# Fitting a Nanobody to the Helical Face of a Plasmid Stabilization Protein

The surface this nanobody covers consists of two helices and a short strand of a plasmid stabilization protein from Verrucomicrobiaceae, with hydrophobic side chains lying among charged ones. All structures and binding effects described here are computed, and none is measured.

Target sequence, possibly one domain of the protein: MTVHVLRSAHEDILKAARFYEKQEKGLGERVIAFLETEVMKLGETAGIHPVHRGFYRAVVQGAFPYYLIYYTVDSKGVHVRAILDHRRNPSKIRRRLRDV

Starting nanobody: QVQLQESGGGLVQAGGSLRLSCAASGSISSVNSMTWYRQAPGKQREWVATMIGRRIKSYASSVEGRFTLSRDNAKNTVYLQMNSLKPEDTAVYYCNLEDLDGDYWGQGTQVTVSS

A model of the two together, with the target as the first chain:
Amino acid sequence: MTVHVLRSAHEDILKAARFYEKQEKGLGERVIAFLETEVMKLGETAGIHPVHRGFYRAVVQGAFPYYLIYYTVDSKGVHVRAILDHRRNPSKIRRRLRDV
Amino acid sequence: QVQLQESGGGLVQAGGSLRLSCAASGSISSVNSMTWYRQAPGKQREWVATMIGRRIKSYASSVEGRFTLSRDNAKNTVYLQMNSLKPEDTAVYYCNLEDLDGDYWGQGTQVTVSS
Repeated sequence: MTVHVLRSAHEDILKAARFYEKQEKGLGERVIAFLETEVMKLGETAGIHPVHRGFYRAVVQGAFPYYLIYYTVDSKGVHVRAILDHRRNPSKIRRRLRDV
Repeated sequence: QVQLQESGGGLVQAGGSLRLSCAASGSISSVNSMTWYRQAPGKQREWVATMIGRRIKSYASSVEGRFTLSRDNAKNTVYLQMNSLKPEDTAVYYCNLEDLDGDYWGQGTQVTVSS
């Protein structure tokens, strides 16, 4: 299944990478590679995750286990709409999901 | 300091193809995004496509399925393959690089699609 990353989710990846790069040089690049791998896995696992507020929600595991991937599925494939840090303000997650 | 150079624009008939290149030189942070924008006369600049890392690609709905990003890491160059071109794709195409230190723009390359 083809995985499409929407502009909103690509901006989320950059935000995560900038956050970690400020903490340690090279960590932003590692977060990008990690999230890239997790996003691409959805091409094979799409639709198995629970639905939350009209979106499938994948809880990532591994080196950066802090992210929720919100996605939808249609005839064109998987559409990754948001990648959000679940340790942060829950109201920000709710607001982001209203806009997609 | 980063410098960007676009190339590959030109005049093409509708249904044709062009490949744009954006070559980056200078010291670039490993955390970056490379983005194509376009601007038609009298219109606001429009996001076209963005690439993060090696495989994360995002496209505007107006170009999805027709335009494809690719990257040559050895040359620090991002390509935009534009297929099935339409007169509506006529614009100056700008390459943008945003990293931790700055936001850099190329001079643009003209794409003209005749009907």

Residues are numbered sequentially along each chain, without an antibody numbering scheme. Of the binder's three recognition loops, CDR1 lies against target Leu14, Ala17, Glu21, Gly28 and Glu29. CDR2 spans both helices and reaches the strand at target Val5, while CDR3 meets target Arg18 and Glu21. Each step makes substitutions in the binder, starting from the parent, the best design so far.

## The loops across the two helices

Step 1 changes Ser33 to Tyr in CDR1 and Ile56 to Phe in CDR2. Relative to the parent, the pair makes the predicted interaction much weaker. In the parent, Ser33 rests against target Leu14, and Ile56 against target Val5, Ile13 and Glu36. The variant cannot be placed reliably on the target. One or both rings may be too large for these sites.

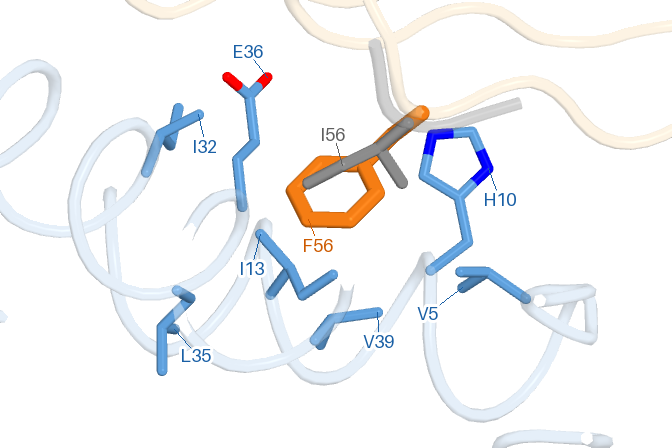
Ile56 to Phe near target Val5, Ile13 and Glu36, with the old side chain gray, the new one orange and target residues blue. Dashes in these pictures mark polar contacts in a single prediction; only those that persist from model to model count as bonds in the text.

In step 2, changing Asn32 to Asp in CDR1 and Arg55 to Met in CDR2 greatly weakens predicted binding. Asn32 only grazes target Leu14, whereas Arg55 lies along target Glu36 and Met40 and bonds to Glu36 through its backbone. Both substitutions make the binder more negative near an acidic helix, a possible cause, but no dependable complex emerges to show it.

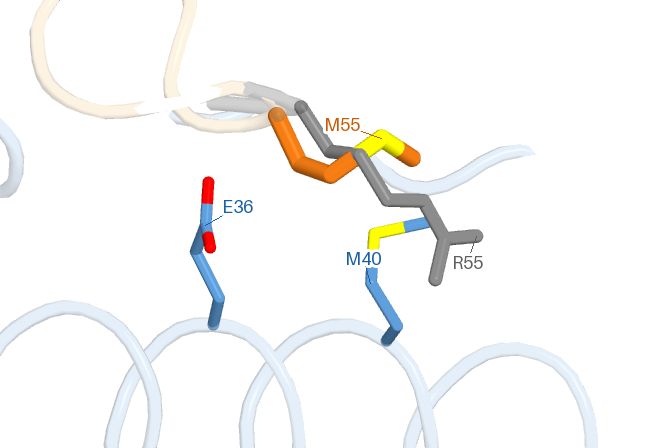
Arg55 to Met beside target Glu36 and Met40.

Step 3 examines Thr50 to Tyr in CDR2 with Leu100 to Val in CDR3. Predicted binding is greatly enhanced. Thr50 touches only target His10; the longer tyrosine also lies against target Arg7 and hydrogen-bonds to the backbone of Val5 and Arg7. Val100 keeps leucine's contact with target Glu21 but leaves Arg18.

Binder Ser30 and Ser33 gain hydrogen bonds to target Glu29 and His10, while binder Glu98 loses its salt bridge to target Arg18. Neither substitution can be credited alone, and both are carried forward.

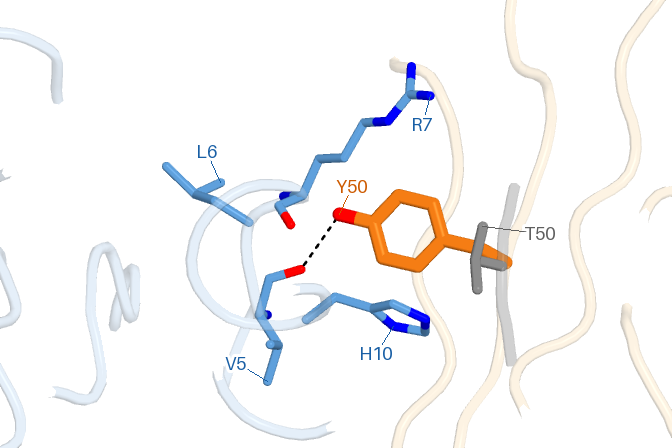
Thr50 to Tyr beside target Val5, Leu6, Arg7 and His10.

Should Ile52 be changed to Phe and Arg55 to Tyr, as in step 4, recognition of the target is predicted to deteriorate sharply. The parent's Ile52 nestles among target His10, Ile13, Leu14 and Ile32, and its Arg55 now forms a salt bridge with target Glu36. The variant's position is uncertain. Crowding at the isoleucine site is plausible, although the second ring may contribute.

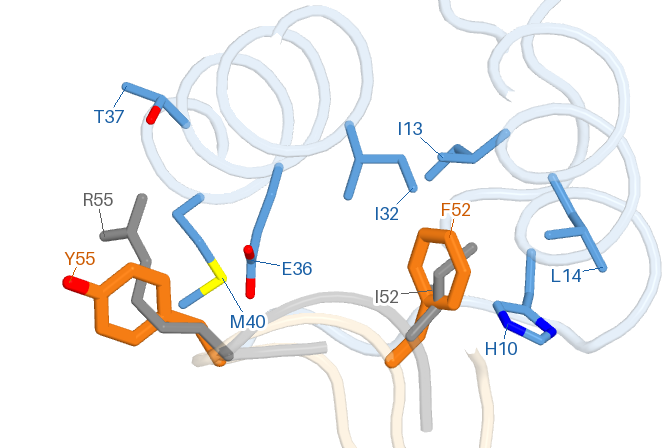
Ile52 to Phe and Arg55 to Tyr, with target His10, Ile13, Leu14, Ile32, Glu36 and Met40.

Step 5 changes Glu98 to Arg in CDR3, which, from what the model says, likely has little effect on binding. Both side chains touch target Leu14. Arginine adds a salt bridge to target Glu11 but brings its positive charge close to target Arg18, so attraction and repulsion may cancel. The parent is retained.

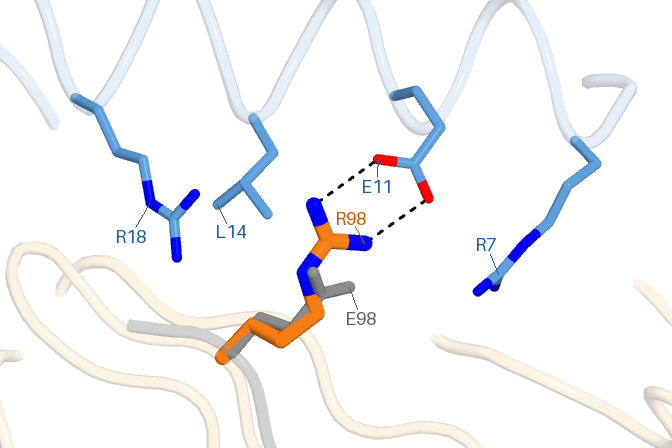
Glu98 to Arg among target Arg7, Glu11, Leu14 and Arg18.

## CDR2 and its neighbours

Relative to the parent, Gly53 to Val in step 6 makes the computed interaction far weaker. Glycine just brushes target Ile32 and Glu36. Valine makes fuller contact with Ile32, but binder Ile52 loses that same residue, and binder Arg55 loses both its backbone bond to target Glu36 and its contact with Met40. The added side chain seems to displace the loop, so one new contact comes at its neighbours' expense.

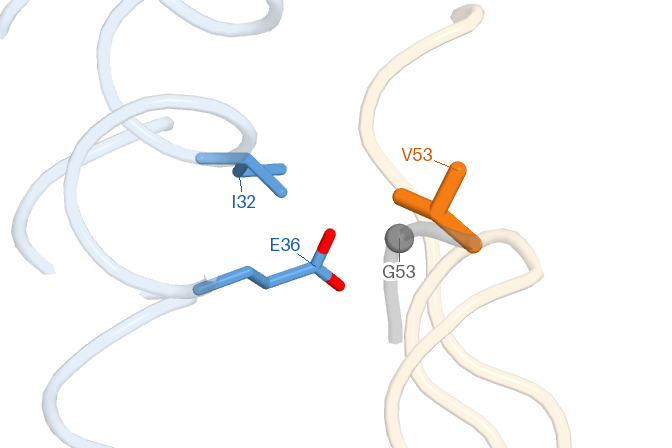
Gly53 to Val beside target Ile32 and Glu36.

In step 7, changing Ser33 to Trp and Tyr50 to Glu severely weakens predicted binding. Tryptophan touches target Leu14 and Arg18 but gives up serine's hydrogen bond to target His10. Glu50 still meets His10 but lacks tyrosine's bonds to the target backbone. Binder Val31 also leaves target Ala17 and Ile32, suggesting that the bulky indole shifts CDR1, though the two effects are not separated.

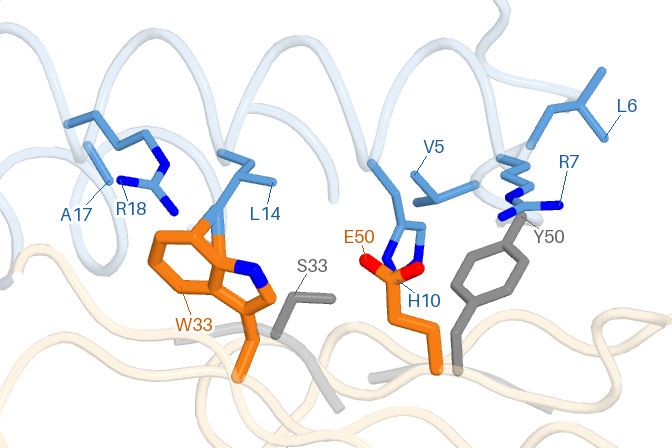
Tyr50 to Glu and Ser33 to Trp, with target Val5, Arg7, His10, Leu14 and Arg18.

Step 8 examines Ser58 to Leu in CDR2 with Asp99 to His in CDR3. Predicted binding is greatly diminished, and the model finds no trustworthy arrangement. The parent's Ser58 hydrogen-bonds to the backbone of target Val5, which a leucine side chain cannot do. Asp99 bonds to target Arg18 through its own backbone, so the part played by histidine is harder to judge.

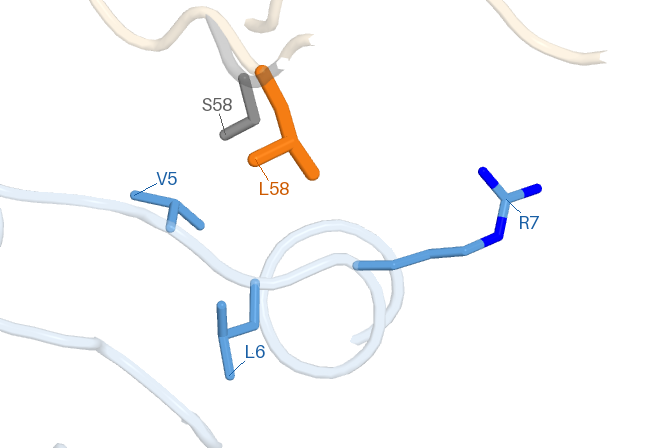
Ser58 to Leu beside target Val5, Leu6 and Arg7.

Should Val31 in CDR1 be changed to Arg and Ile52 to Tyr, as in step 9, recognition is expected to deteriorate greatly. Val31 sits between the helices, against target Ala17, Glu21, Gly28, Glu29 and Ile32, and Ile52 shares Ile32 with it. No convincing complex is obtained. These closely fitted sites probably leave little room for larger, more polar groups.

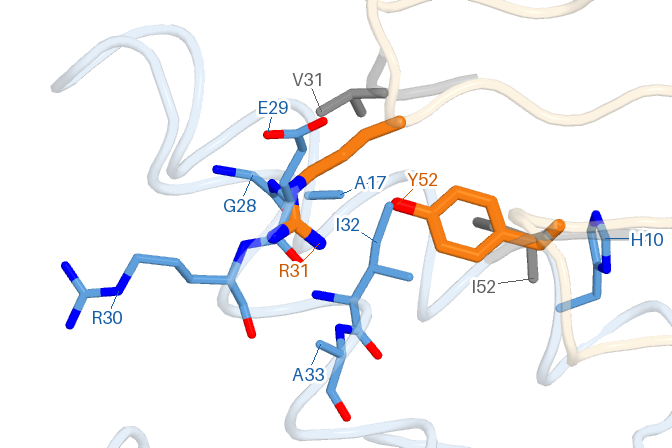
Val31 to Arg and Ile52 to Tyr, laid onto the parent's pose, near target His10, Ala17, Gly28, Glu29 and Ile32.

From what the model says, Asp99 to Glu in step 10 likely leaves binding about the same. Either residue hydrogen-bonds to target Arg18 through its backbone. Lengthening the side chain preserves both that bond and the negative charge, which may be why little changes. Asp99 stays.

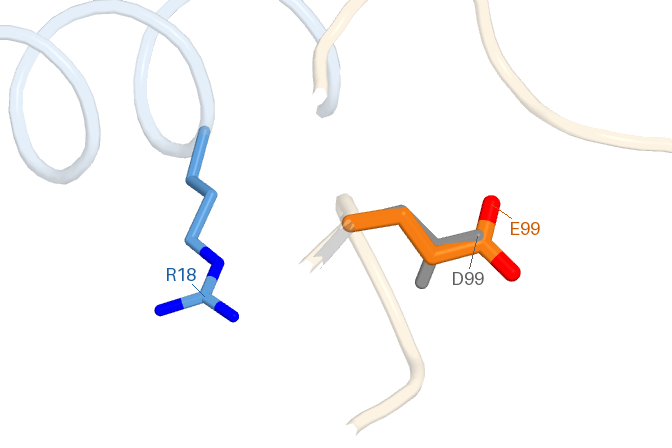
Asp99 to Glu beside target Arg18.

## The strand edge and the acidic helix

Relative to the parent, Ile56 to Val in step 11 makes the predicted interaction much weaker. Isoleucine touches target Val5 and Glu36; valine keeps Glu36 but exchanges Val5 for His10. Binder Ser58 loses its bond to the Val5 backbone, and binder Arg55 and Val31 part from target Met40 and Ile32, respectively. A single methylene group appears to help seat CDR2 against the strand.

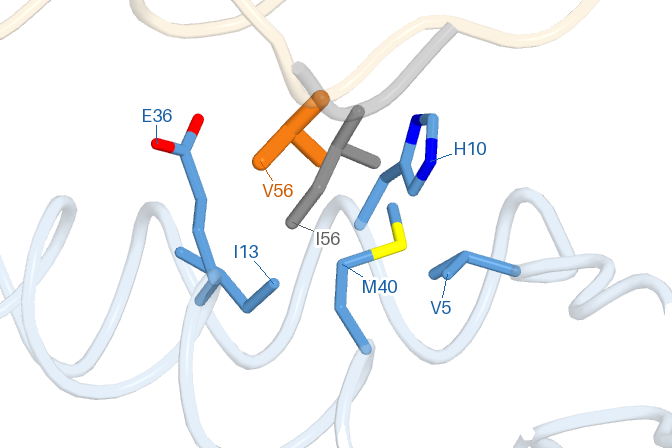
Ile56 to Val among target Val5, His10, Ile13, Glu36 and Met40.

In step 12, changing Tyr50 to Ser and Arg54 to Glu, both in CDR2, improves predicted binding. Serine keeps the contact with target His10 but gives up tyrosine's bonds to the target backbone. Glu54 only skims target Glu36, to which Arg54 makes a backbone bond.

Elsewhere, binder Ile56 regains target Ile13, Val31 reaches target Arg18, and framework Glu64 bonds to target His4, though framework Tyr37 loses a bond to target Arg7. A smaller residue 50 may let the loop settle differently, but the contacts do not clearly explain the gain. Both substitutions enter the parent.

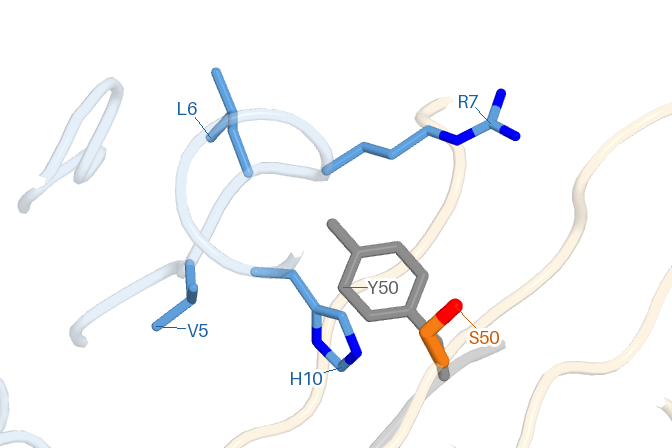
Tyr50 to Ser beside target Val5, Leu6, Arg7 and His10.

Step 13 examines Ser50 to Tyr with Arg55 to Met. Modelled binding is strongly diminished. Tyrosine recovers its bonds to the backbone of target Val5 and Arg7, yet binder Ile56 again loses target Ile13. Methionine keeps arginine's backbone bond and its contacts with target Glu36 and Met40, but cannot form the salt bridge. Either change could be responsible, and the parent stands.

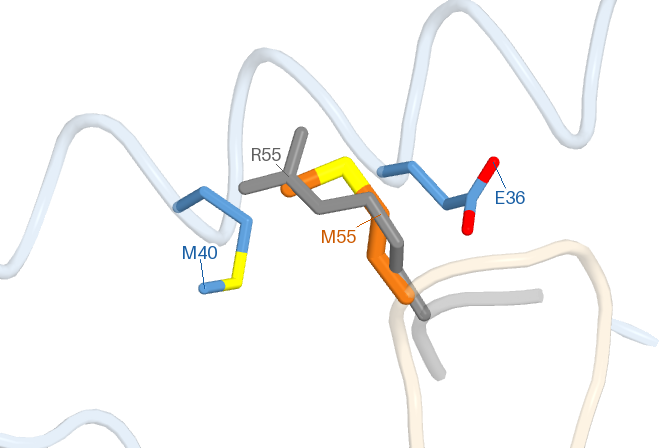
Arg55 to Met against target Glu36 and Met40.

## The charged borders of the site

Should Val31 be changed to Leu and Glu98 to Arg, as in step 14, predicted recognition deteriorates steeply. Leucine touches target Glu21, Gly28 and Glu29 but loses valine's contacts with Ala17, Arg18 and Ile32, as though riding out of the hollow between the helices. Arg98 trades a salt bridge with target Arg18, restored in this parent, for one with Glu11. It also leaves target Leu14 and lies near the like charge of Arg18.

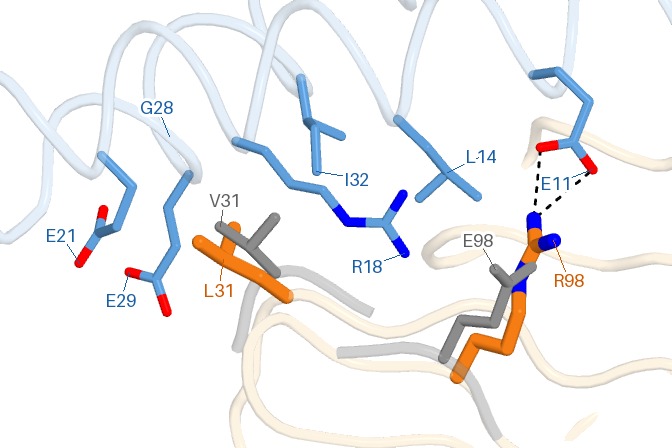
Val31 to Leu and Glu98 to Arg, with target Glu11, Leu14, Arg18, Glu21, Gly28 and Ile32.

Step 15 changes Ser33 to Asp and Asp99 to Thr, which, by the model's account, likely diminishes binding. Asp33 keeps serine's contacts with target His10 and Leu14. Thr99 loses the backbone bond to target Arg18, which passes to binder Glu98. CDR1 appears to loosen, with binder Ser30 losing its bond to target Glu29 and Val31 leaving target Arg18 and Glu21. The cause cannot be assigned to one substitution.

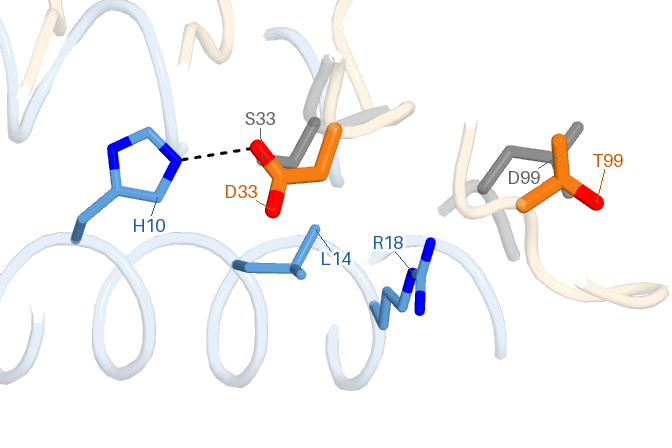
Ser33 to Asp and Asp99 to Thr, with target His10, Leu14 and Arg18.

Relative to the parent, Glu98 to Arg alone in step 16 makes the predicted interaction stronger, and it is carried forward. The salt bridge moves from target Arg18 to Glu11, contact with Leu14 remains, and the close approach of like charges is absent. Binder Val100 gains a backbone bond to target Arg18, Tyr37 bonds again to target Arg7, and Ile56 reaches target Val39.

The same substitution is neutral in step 5, where the parent has Tyr50 and Arg54, so its value depends on the rest of the binder. This result also points to Leu31 as the cause of the loss in step 14.

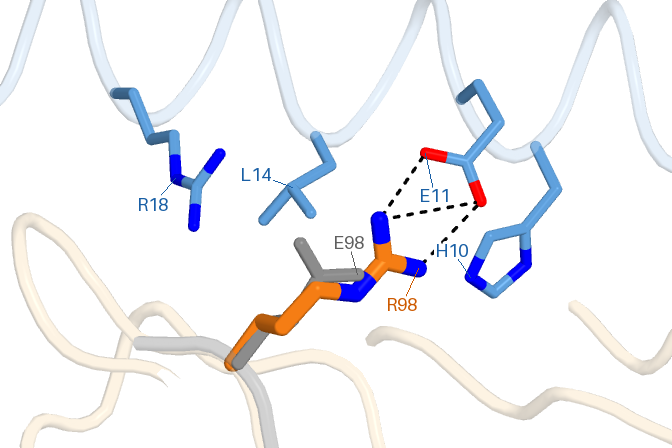
Glu98 to Arg among target His10, Glu11, Leu14 and Arg18.

In step 17, changing Glu54 to Arg and Arg55 to Leu has essentially no effect on predicted binding. Both positions bond to target Glu36 through their backbones before and after. Leucine maintains contact with target Glu36 and Met40 without the salt bridge. That bridge is therefore dispensable here, although the positive charge at position 54 may compensate. The parent is kept.

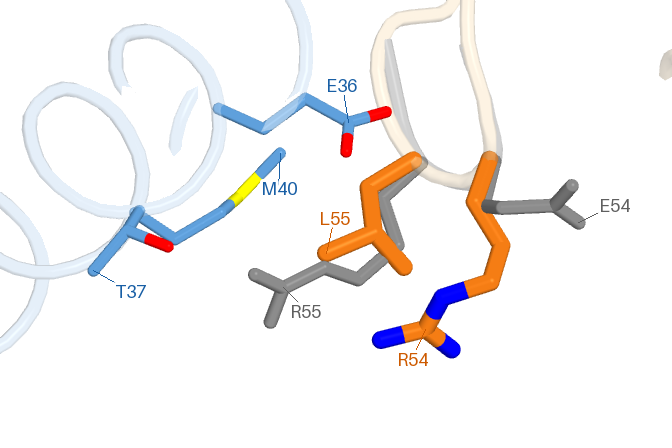
Glu54 to Arg and Arg55 to Leu beside target Glu36, Thr37 and Met40.

## The assembled interface

The best design comes from step 16 and differs from the start by Thr50 to Ser, Arg54 to Glu, Glu98 to Arg and Leu100 to Val. It is predicted to bind far better than the starting nanobody, with a confidently modelled interface.

Final nanobody: QVQLQESGGGLVQAGGSLRLSCAASGSISSVNSMTWYRQAPGKQREWVASMIGERIKSYASSVEGRFTLSRDNAKNTVYLQMNSLKPEDTAVYYCNLRDVDGDYWGQGTQVTVSS

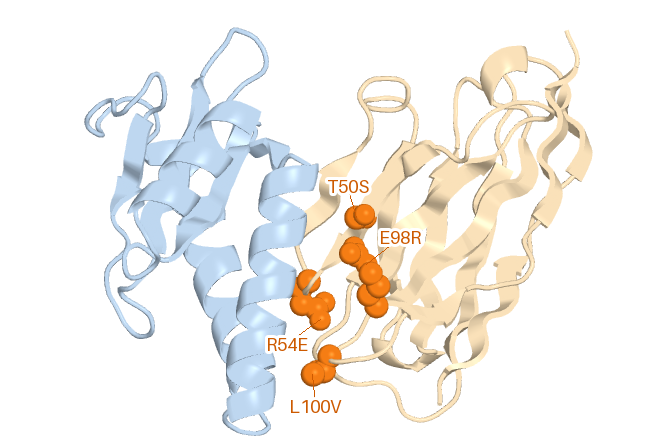
The final complex, with the target pale blue, the binder pale orange and side chains that differ from the start as orange spheres.

The predictions favor a core of closely fitted aliphatic side chains on the binder: Val31 between the helices, Ile52 against target His10, Ile13, Leu14 and Ile32, and Ile56 against target Val5, Ile13 and Val39. Beside them, they favor glycine at 53 and small hydroxyl groups, with Ser33 bonding to target His10, Ser50 resting against it, and Ser58 bonding to the strand.

At the borders, the favored design pairs binder Arg98 with target Glu11 and Asp101 with target Lys22, and keeps Val100 against target Glu21 and Lys22. Binder positions 54 and 55 hold target Glu36 through their backbones and tolerate arginine at either place, with Arg55 or Leu55 covering target Met40. Position 99 accepts either acidic residue.

The predictions argue against leucine at 31, valine at 53 or 56, and placing Arg98 close to target Arg18. Aromatic rings at 33, 52 or 56 also appear only in much poorer designs, although always alongside another substitution. Above all, the predictions favor side chains that fit without dislodging their neighbours from the target.